User: How can a small helical binder cover a sheet where oily and aromatic side chains lie among charged ones? The target is a DUF4440 domain-containing protein from Adineta steineri.

Target: MTSSLSSSELCAALPSTYETDKALLRSHPKPMEMTDDQAKAIVEAGNRIYLRQQYSRKFDEQFDECFTEDFRIYPETQEEPWIGRKKMREVAQSEYGDGTHYMTSIKVLEVHRAGDYLMEWSSYEENDSSRGYFAVLWRFDNGQWRRMRDICN

Starting binder, 70 residues: DDEDEEEEDEAKKRIFRLLINMLRADLEAIDDDDDDDDDDDDDEEREERRAEYEAELALLEEAMSDIMKR

Predicted complex (target, then binder):
């Protein structure tokens, strides 16, 4: 078992905060009243949920809820974006489904507030020691904060 | 360390510029995209998508201007 961990082993490494994190994603402070700490907490909650979904390897409707319906991700190495929840589910299954590849950490470095949007700047690391950065645009959409645009390297 | 901070800053400027450029390209593609054979509803839907992308770009560019000034 050179680089594969079971879903249970990976999920056990995450904090037991799922219900609190879901509540944060559903919170909608008014833009003028949202603090920097609240914005960061929302994004961090979303990233913990995303990691839990990735570690479970169950890329279903609950995973789809991490994204807007018109979500686009722009991988720096691709000429065209990956578009939509269904495509993202397929990519996640292909990248993470057999458990040999997974993210070990996401660190939120900055969150900028712009009206009803949050702009995340974060770093990540994977189990093969790959490291990189990404930017994500978030919007409050149909009752919760969701990712709508993502560029990573 | 100073080298790590410079590497992060360069990656940040590159990635945010890419995001803006790709959203602009998506906006321009709306004009070139002939999605299907629907009638007048296609034109209204296309204009709604354009207005949404323009609003997203405007907010993104405002949010990013402070980042680029640092």
């Amino acid at each position: 078992m050179t680089s594969s961990l079971s879903s249970s082993e990976l999920c056990a490494a995450l904090p037991s905060t799922y219900e609190t994190d879901k509540a944060l994603l559903r919170s909608h402070p008014k833009p003028m009243e949202m603090t920097d700490d609240q914005a960061k907490a929302i994004v961090e909650a979303g990233n913990r949920i995303y990691l839990r979904q990735q570690y479970s390897r169950k890329f279903d409707e609950q995973f789809d809820e991490c994204f807007t319906e018109d979500f686009r991700i722009y991988p720096e190495t691709q000429e065209e974006p990956w578009i939509g929840r269904k495509k993202m589910r397929e990519v996640a299954q292909s990248e993470y489904g057999d458990g040999t590849h997974y993210m070990t950490s996401i660190k939120v470095l900055e969150v900028h507030r712009a009206g009803d949007y949050l702009m995340e700047w974060s770093s990540y690391e994977e189990n093969d020691s790959s490291r990189g950065y990404f930017a994500v645009l978030w919007r409050f959409d149909n009752g919760q904060w969701r990712r709508m645009r993502d560029i990573c390297n | 360390d100073d080298e790590d901070e410079e590497e992060e800053d360069e990656a940040k400027k590159r990635i945010f510029r890419l995001l803006i450029n790709m959203l602009r390209a998506d906006l321009e593609a709306i004009d070139d995209d002939d999605d299907d054979d629907d009638d007048d509803d296609d034109d209204e839907e296309r204009e709604e998508r354009r207005a949404e992308y323009e609003a997203e770009l405007a907010l993104l560019e405002e949010a990013m201007s402070d980042i680029m000034k640092r």

Model: It has to bury greasy surface without stranding charges. Its first helix lies across target W121, Y133 and I151, and its second meets Y117 and M119, with acids and arginines nearby. Every structure and outcome here is computed, and none comes from a binding measurement.

User: Replaced residues are always the binder's, and their contact partners the target's. Round one makes E8Y and L23F. E8 rests on W121 and Y133, hydrogen bonds to W121 and sits near the like charge of E110; L23 touches R149. Is the variant expected to keep, gain or lose binding?

Model: Likely to keep it, and the running best stays the starting design. Y8 retains both aromatic partners, and F23 moves to Y117 and L137. Binder A11 and I15 lose Y133, so gains and losses may cancel.

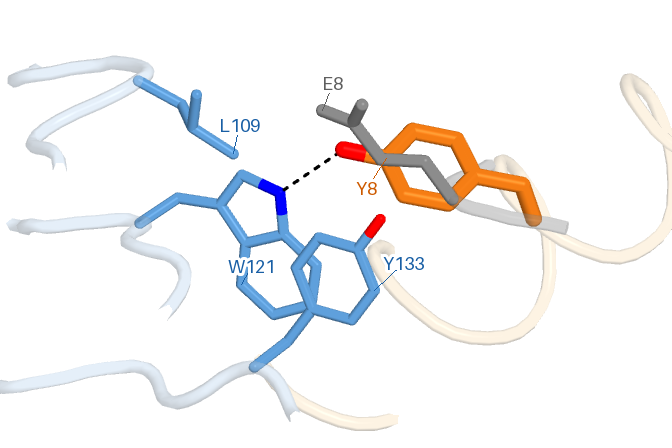
E8Y near target L109, W121 and Y133, with the old side chain gray, the new one orange and target residues blue. Each close-up shows one of several predicted models, with close polar atoms joined by dashes; the description keeps to bonds found in a majority of the models.

User: L19 touches I151, and L59 touches Y117. How do L19F and L59M alter the interaction?

Model: They leave it about the same in the prediction, and neither is kept. F19 adds M119, A135, V136 and R149, and M59 adds A114, but binder L18 loses E76 and L23 loses R149. The extra bulk may simply redistribute contact.

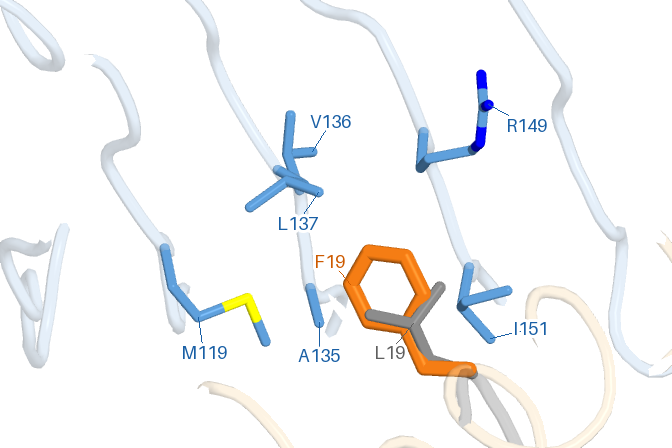
L19F with target M119, A135, V136, L137, R149 and I151.

User: A11 touches Y133, while F16 lies against M119, W121 and A135. Is A11Y with F16R an upgrade or a downgrade?

Model: A large predicted downgrade, so it is dropped. The model cannot place this binder reliably. Burying arginine's charge in a greasy patch is plausibly costly, though tyrosine could also crowd position 11.

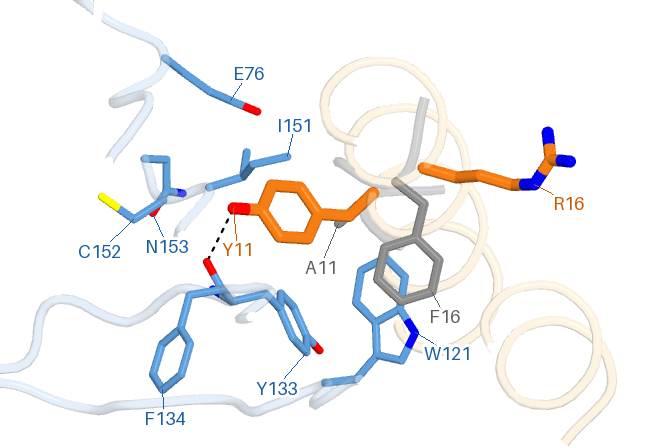
A11Y and F16R, with target residues including W121, Y133 and I151.

User: K12 forms a salt bridge with E110 and leans on W121; M22 touches Y74. Do K12S and M22Y make the binder stickier?

Model: No, it is predicted to be less sticky, and both are discarded. No dependable pose emerges. Serine may be too short to cover W121, or tyrosine too large beside Y74.

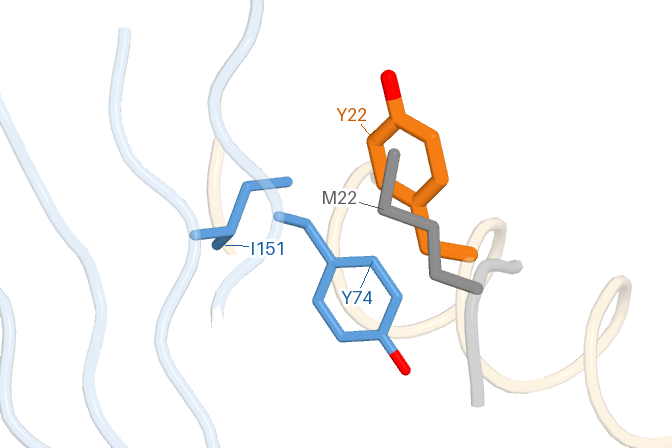
M22Y with target Y74 and I151.

User: Y53 hydrogen bonds to R72. E56 contacts Y117 and M148 and pairs with R149, but lies near the target's acidic D70. Summarise the binding consequence of Y53R with E56Q.

Model: Enhanced binding is predicted, and this becomes the running best. The pose shifts: R53 finds no lasting partner, while Q56 hydrogen bonds to D116 and Y117. Binder D26 gains a salt bridge to R149 but loses its hydrogen bond to Y74. A neutral amide may suit these acidic surroundings better, although the two replacements are not separated.

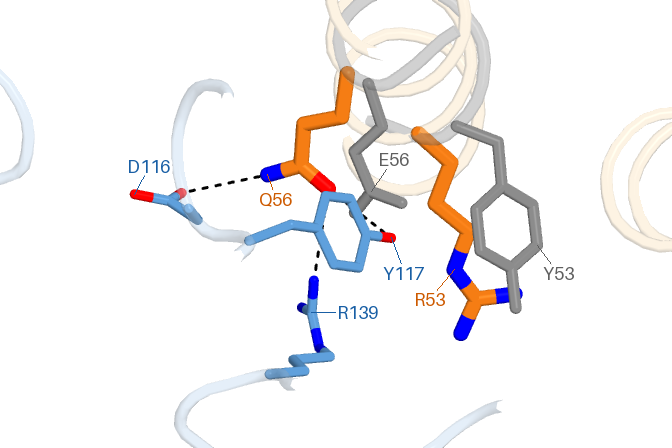
E56Q and Y53R near target D116, Y117 and R139, with the old binder laid onto the new pose.

User: L19 touches I151, and Q56 has those hydrogen bonds to D116 and Y117. How would binding shift with L19N and Q56L?

Model: It would likely weaken, so the running best stands. In a different pose, N19 hydrogen bonds to the backbone of Y74, and L56 lies among A114, Y117, M119 and L137. Swapping polar and oily character at both positions may favor a poorer arrangement.

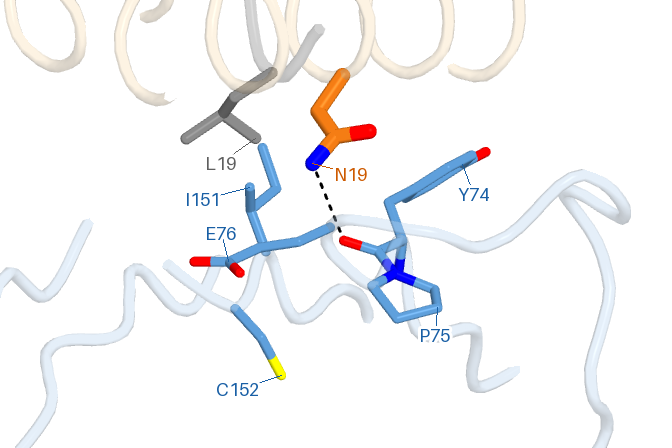
L19N near target Y74, P75, E76 and I151, with the old binder laid onto the new pose.

User: I15 contacts W121, Y133, A135 and I151, and I67 touches H112. Should I15V with I67V keep, gain or lose binding?

Model: It is likely to lose binding, and is set aside. V67 still meets H112, but V15 no longer reaches Y133, and binder R14 loses its salt bridge to E76. The shorter side chain at 15 may underfill its space.

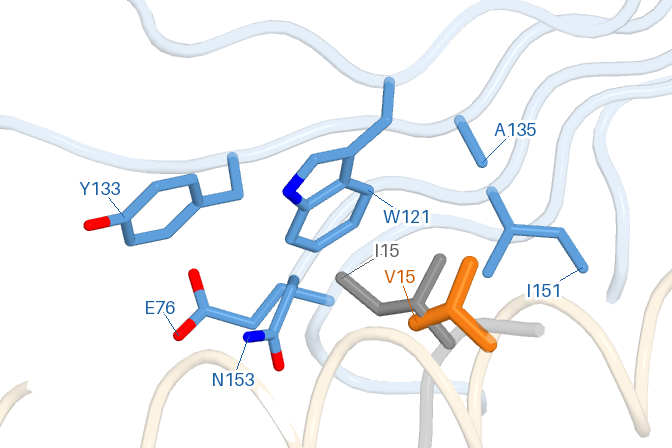
I15V with target E76, W121, Y133, A135, I151 and N153.

User: K12 still pairs with E110 and rests on W121; M22 now touches Y74, R149 and I151. What do K12M and M22H do to the interaction?

Model: The modelled interaction is enhanced, giving a new running best. M12 lies against E110 and W121, H22 keeps Y74 and I151, and binder F16 gains H112 and E120. The salt bridge is evidently dispensable in this pair. Compared with the earlier serine and tyrosine, a long side chain at 12 or a smaller ring at 22 may fit better.

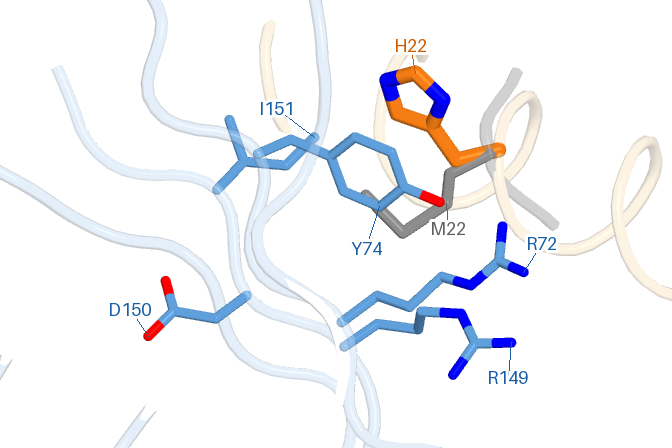
M22H with target R72, Y74, R149, D150 and I151.

User: L23 sits against Y117 and L137, and D26 forms salt bridges with R72 and R149. Upgrade or downgrade for L23R with D26Y?

Model: A steep downgrade in the prediction, with no trustworthy placement, so neither is kept. The pair removes an acid and adds a positive charge near the target's arginines, which probably turns attraction into repulsion.

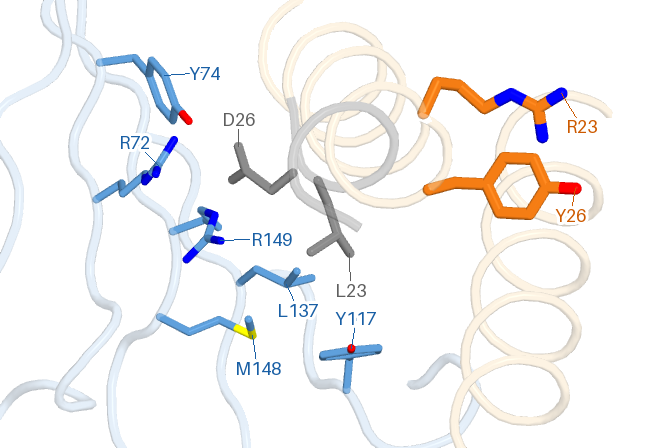
L23R and D26Y near target R72, Y117, L137 and R149, with the variant laid onto the earlier design's pose.

User: L19 now contacts A135, V136, L137, R149 and I151. Q56 touches G115 and hydrogen bonds to D116. Is the binder stickier with L19F and Q56R?

Model: No, it is expected to be far less sticky, and the running best holds. Its position on the target is uncertain. L19F was tolerated earlier, which casts suspicion on Q56R, but the pose has since shifted and may leave less room for phenylalanine.

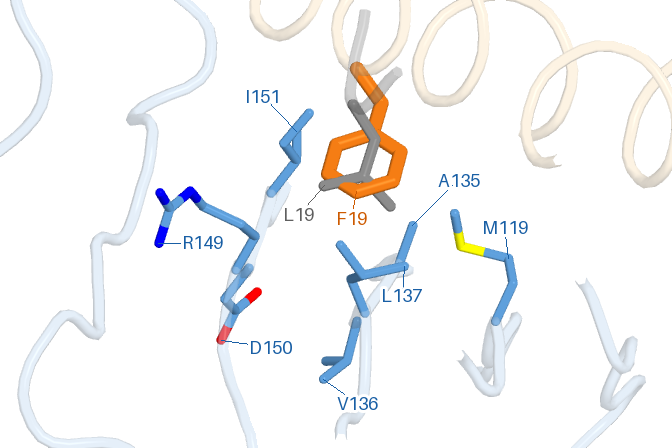
L19F with target residues including A135, V136, L137, R149 and I151.

User: A11 touches W121, and I15 touches W121 and I151. What is the binding consequence of A11L with I15F?

Model: Enhanced binding, by prediction, and both enter the running best. L11 spans W121 and Y133. F15 keeps the old partners and adds E76, Y133, F134, A135, C152 and N153. Larger nonpolar side chains probably fill this aromatic region more completely, though the credit belongs to the pair.

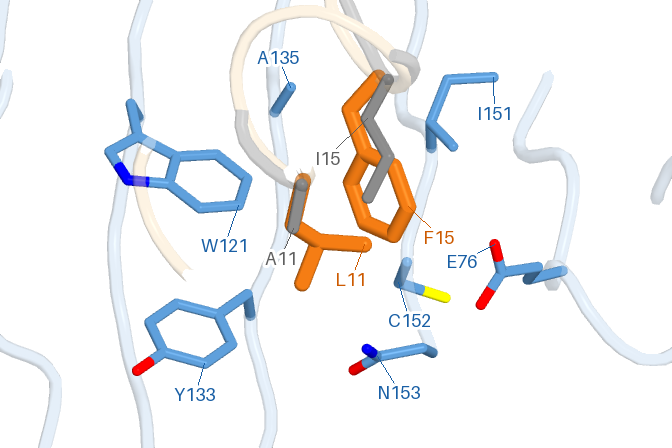
I15F and A11L with target residues including W121, Y133, A135 and I151.

User: E8 rests on W121 and Y133, and L60 on A114, Y117 and M119. How would binding shift with E8D and L60Y?

Model: It would likely weaken greatly, so both are dropped. D8 only hydrogen bonds to Y133, and Y60 trades A114 and Y117 for L137. Binder F16 loses W121 and L19 loses V136, suggesting that tyrosine's bulk may disturb the neighboring helix.

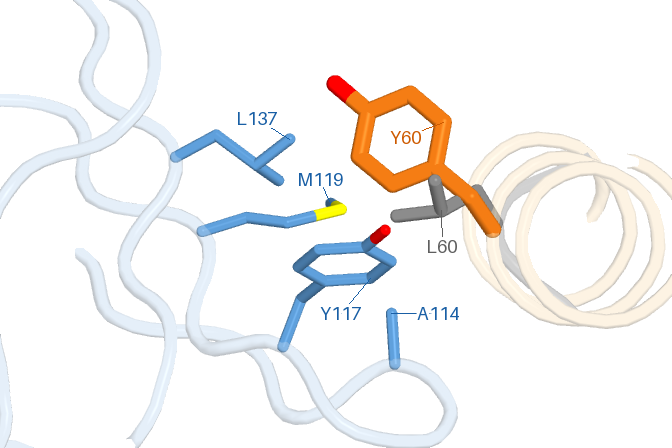
L60Y with target A114, Y117, M119 and L137.

User: With E8 on those same rings and L59 touching G115, would E8P with L59Y keep, gain or lose binding?

Model: Likely to keep it, leaving the running best unchanged. P8 touches only Y133, Y59 adds A114, and binder F15 loses Y133. Both positions seem peripheral enough to accept some quite different shapes.

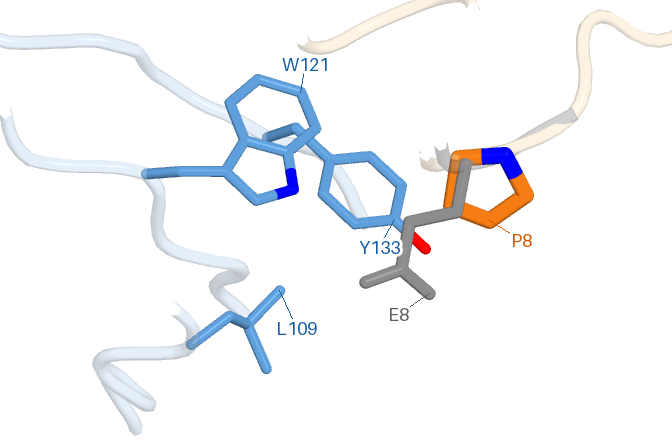
E8P with target L109, W121 and Y133.

User: How do E8L and I67N alter the interaction, given E8 on W121 and Y133, and I67 against H112?

Model: The predicted interaction is sharply diminished, with no credible pose, and the pair is discarded. Since position 8 has accepted tyrosine and proline, losing the nonpolar contact at 67 is a reasonable suspect, but leucine is not cleared.

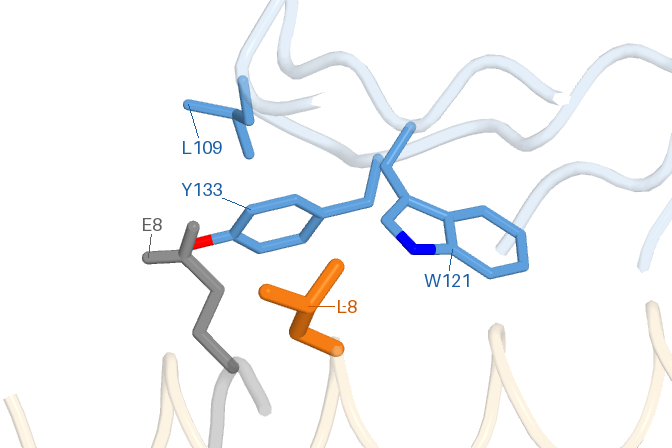
E8L with target L109, W121 and Y133.

User: M12 touches E110 and W121, and F15 has its broad contact around W121, Y133 and I151. Is M12Q with F15V an upgrade or a downgrade?

Model: A large downgrade as modelled, so it is not carried forward. Q12 keeps W121 and hydrogen bonds to E110, but V15 reaches only W121, A135 and I151. Binder R14 again loses E76. As in the earlier valine round, underfilling at 15 is a likely contributor.

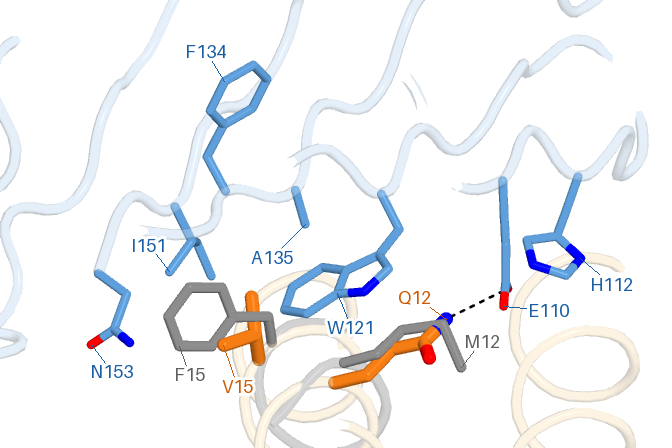
F15V and M12Q with target residues including E110, W121, A135 and I151.

User: E8 lies on W121 and Y133, and L59 on G115. Do E8I and L59A make the binder stickier?

Model: No, it is predicted to be much less sticky, and the running best remains. The model settles on no reliable pose, so contacts cannot explain the loss. Position 59 may need some bulk, as methionine and tyrosine were tolerated, or isoleucine may fit poorly at 8.

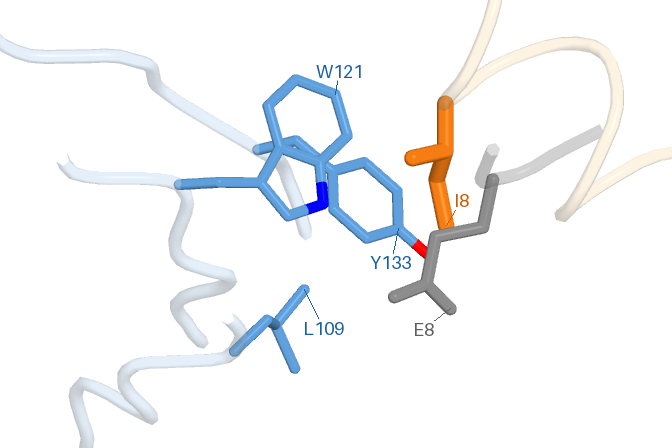
E8I with target L109, W121 and Y133.

User: Which design is best overall, and what does this target want?

Model: The best combines A11L, K12M, I15F, M22H, Y53R and E56Q. Its predicted binding is far better than the start's, and its interface is modelled with confidence.

Final binder: DDEDEEEEDELMKRFFRLLINHLRADLEAIDDDDDDDDDDDDDEEREERRAEREAQLALLEEAMSDIMKR

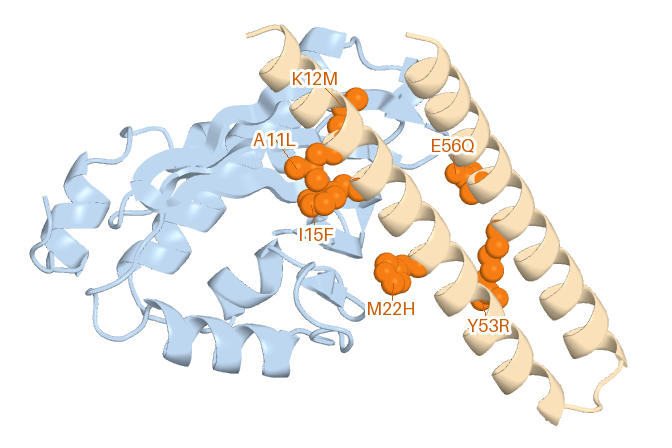
The whole final complex, with the target pale blue, the binder pale orange and side chains that differ from the start as orange spheres.

The predictions favor a nonpolar core on the binder's first helix: L11 and M12 over target W121, F15 between W121, Y133 and I151, F16 against M119, and L19 against A135 and V136. Around it, they favor binder H22 beside target Y74, an acid at 26 facing R72 and R149, and R14 paired with E76. On the second helix, they favor a neutral amide at 56 for target D116, leucine at 60 on Y117 and M119, and isoleucine at 67 against H112.

They disfavor variants carrying valine at binder position 15, arginine at 16, 23 or 56, tyrosine at 26 or 60, or asparagine at 19 or 67. Because every replacement came with a partner, these preferences for single positions remain inferences.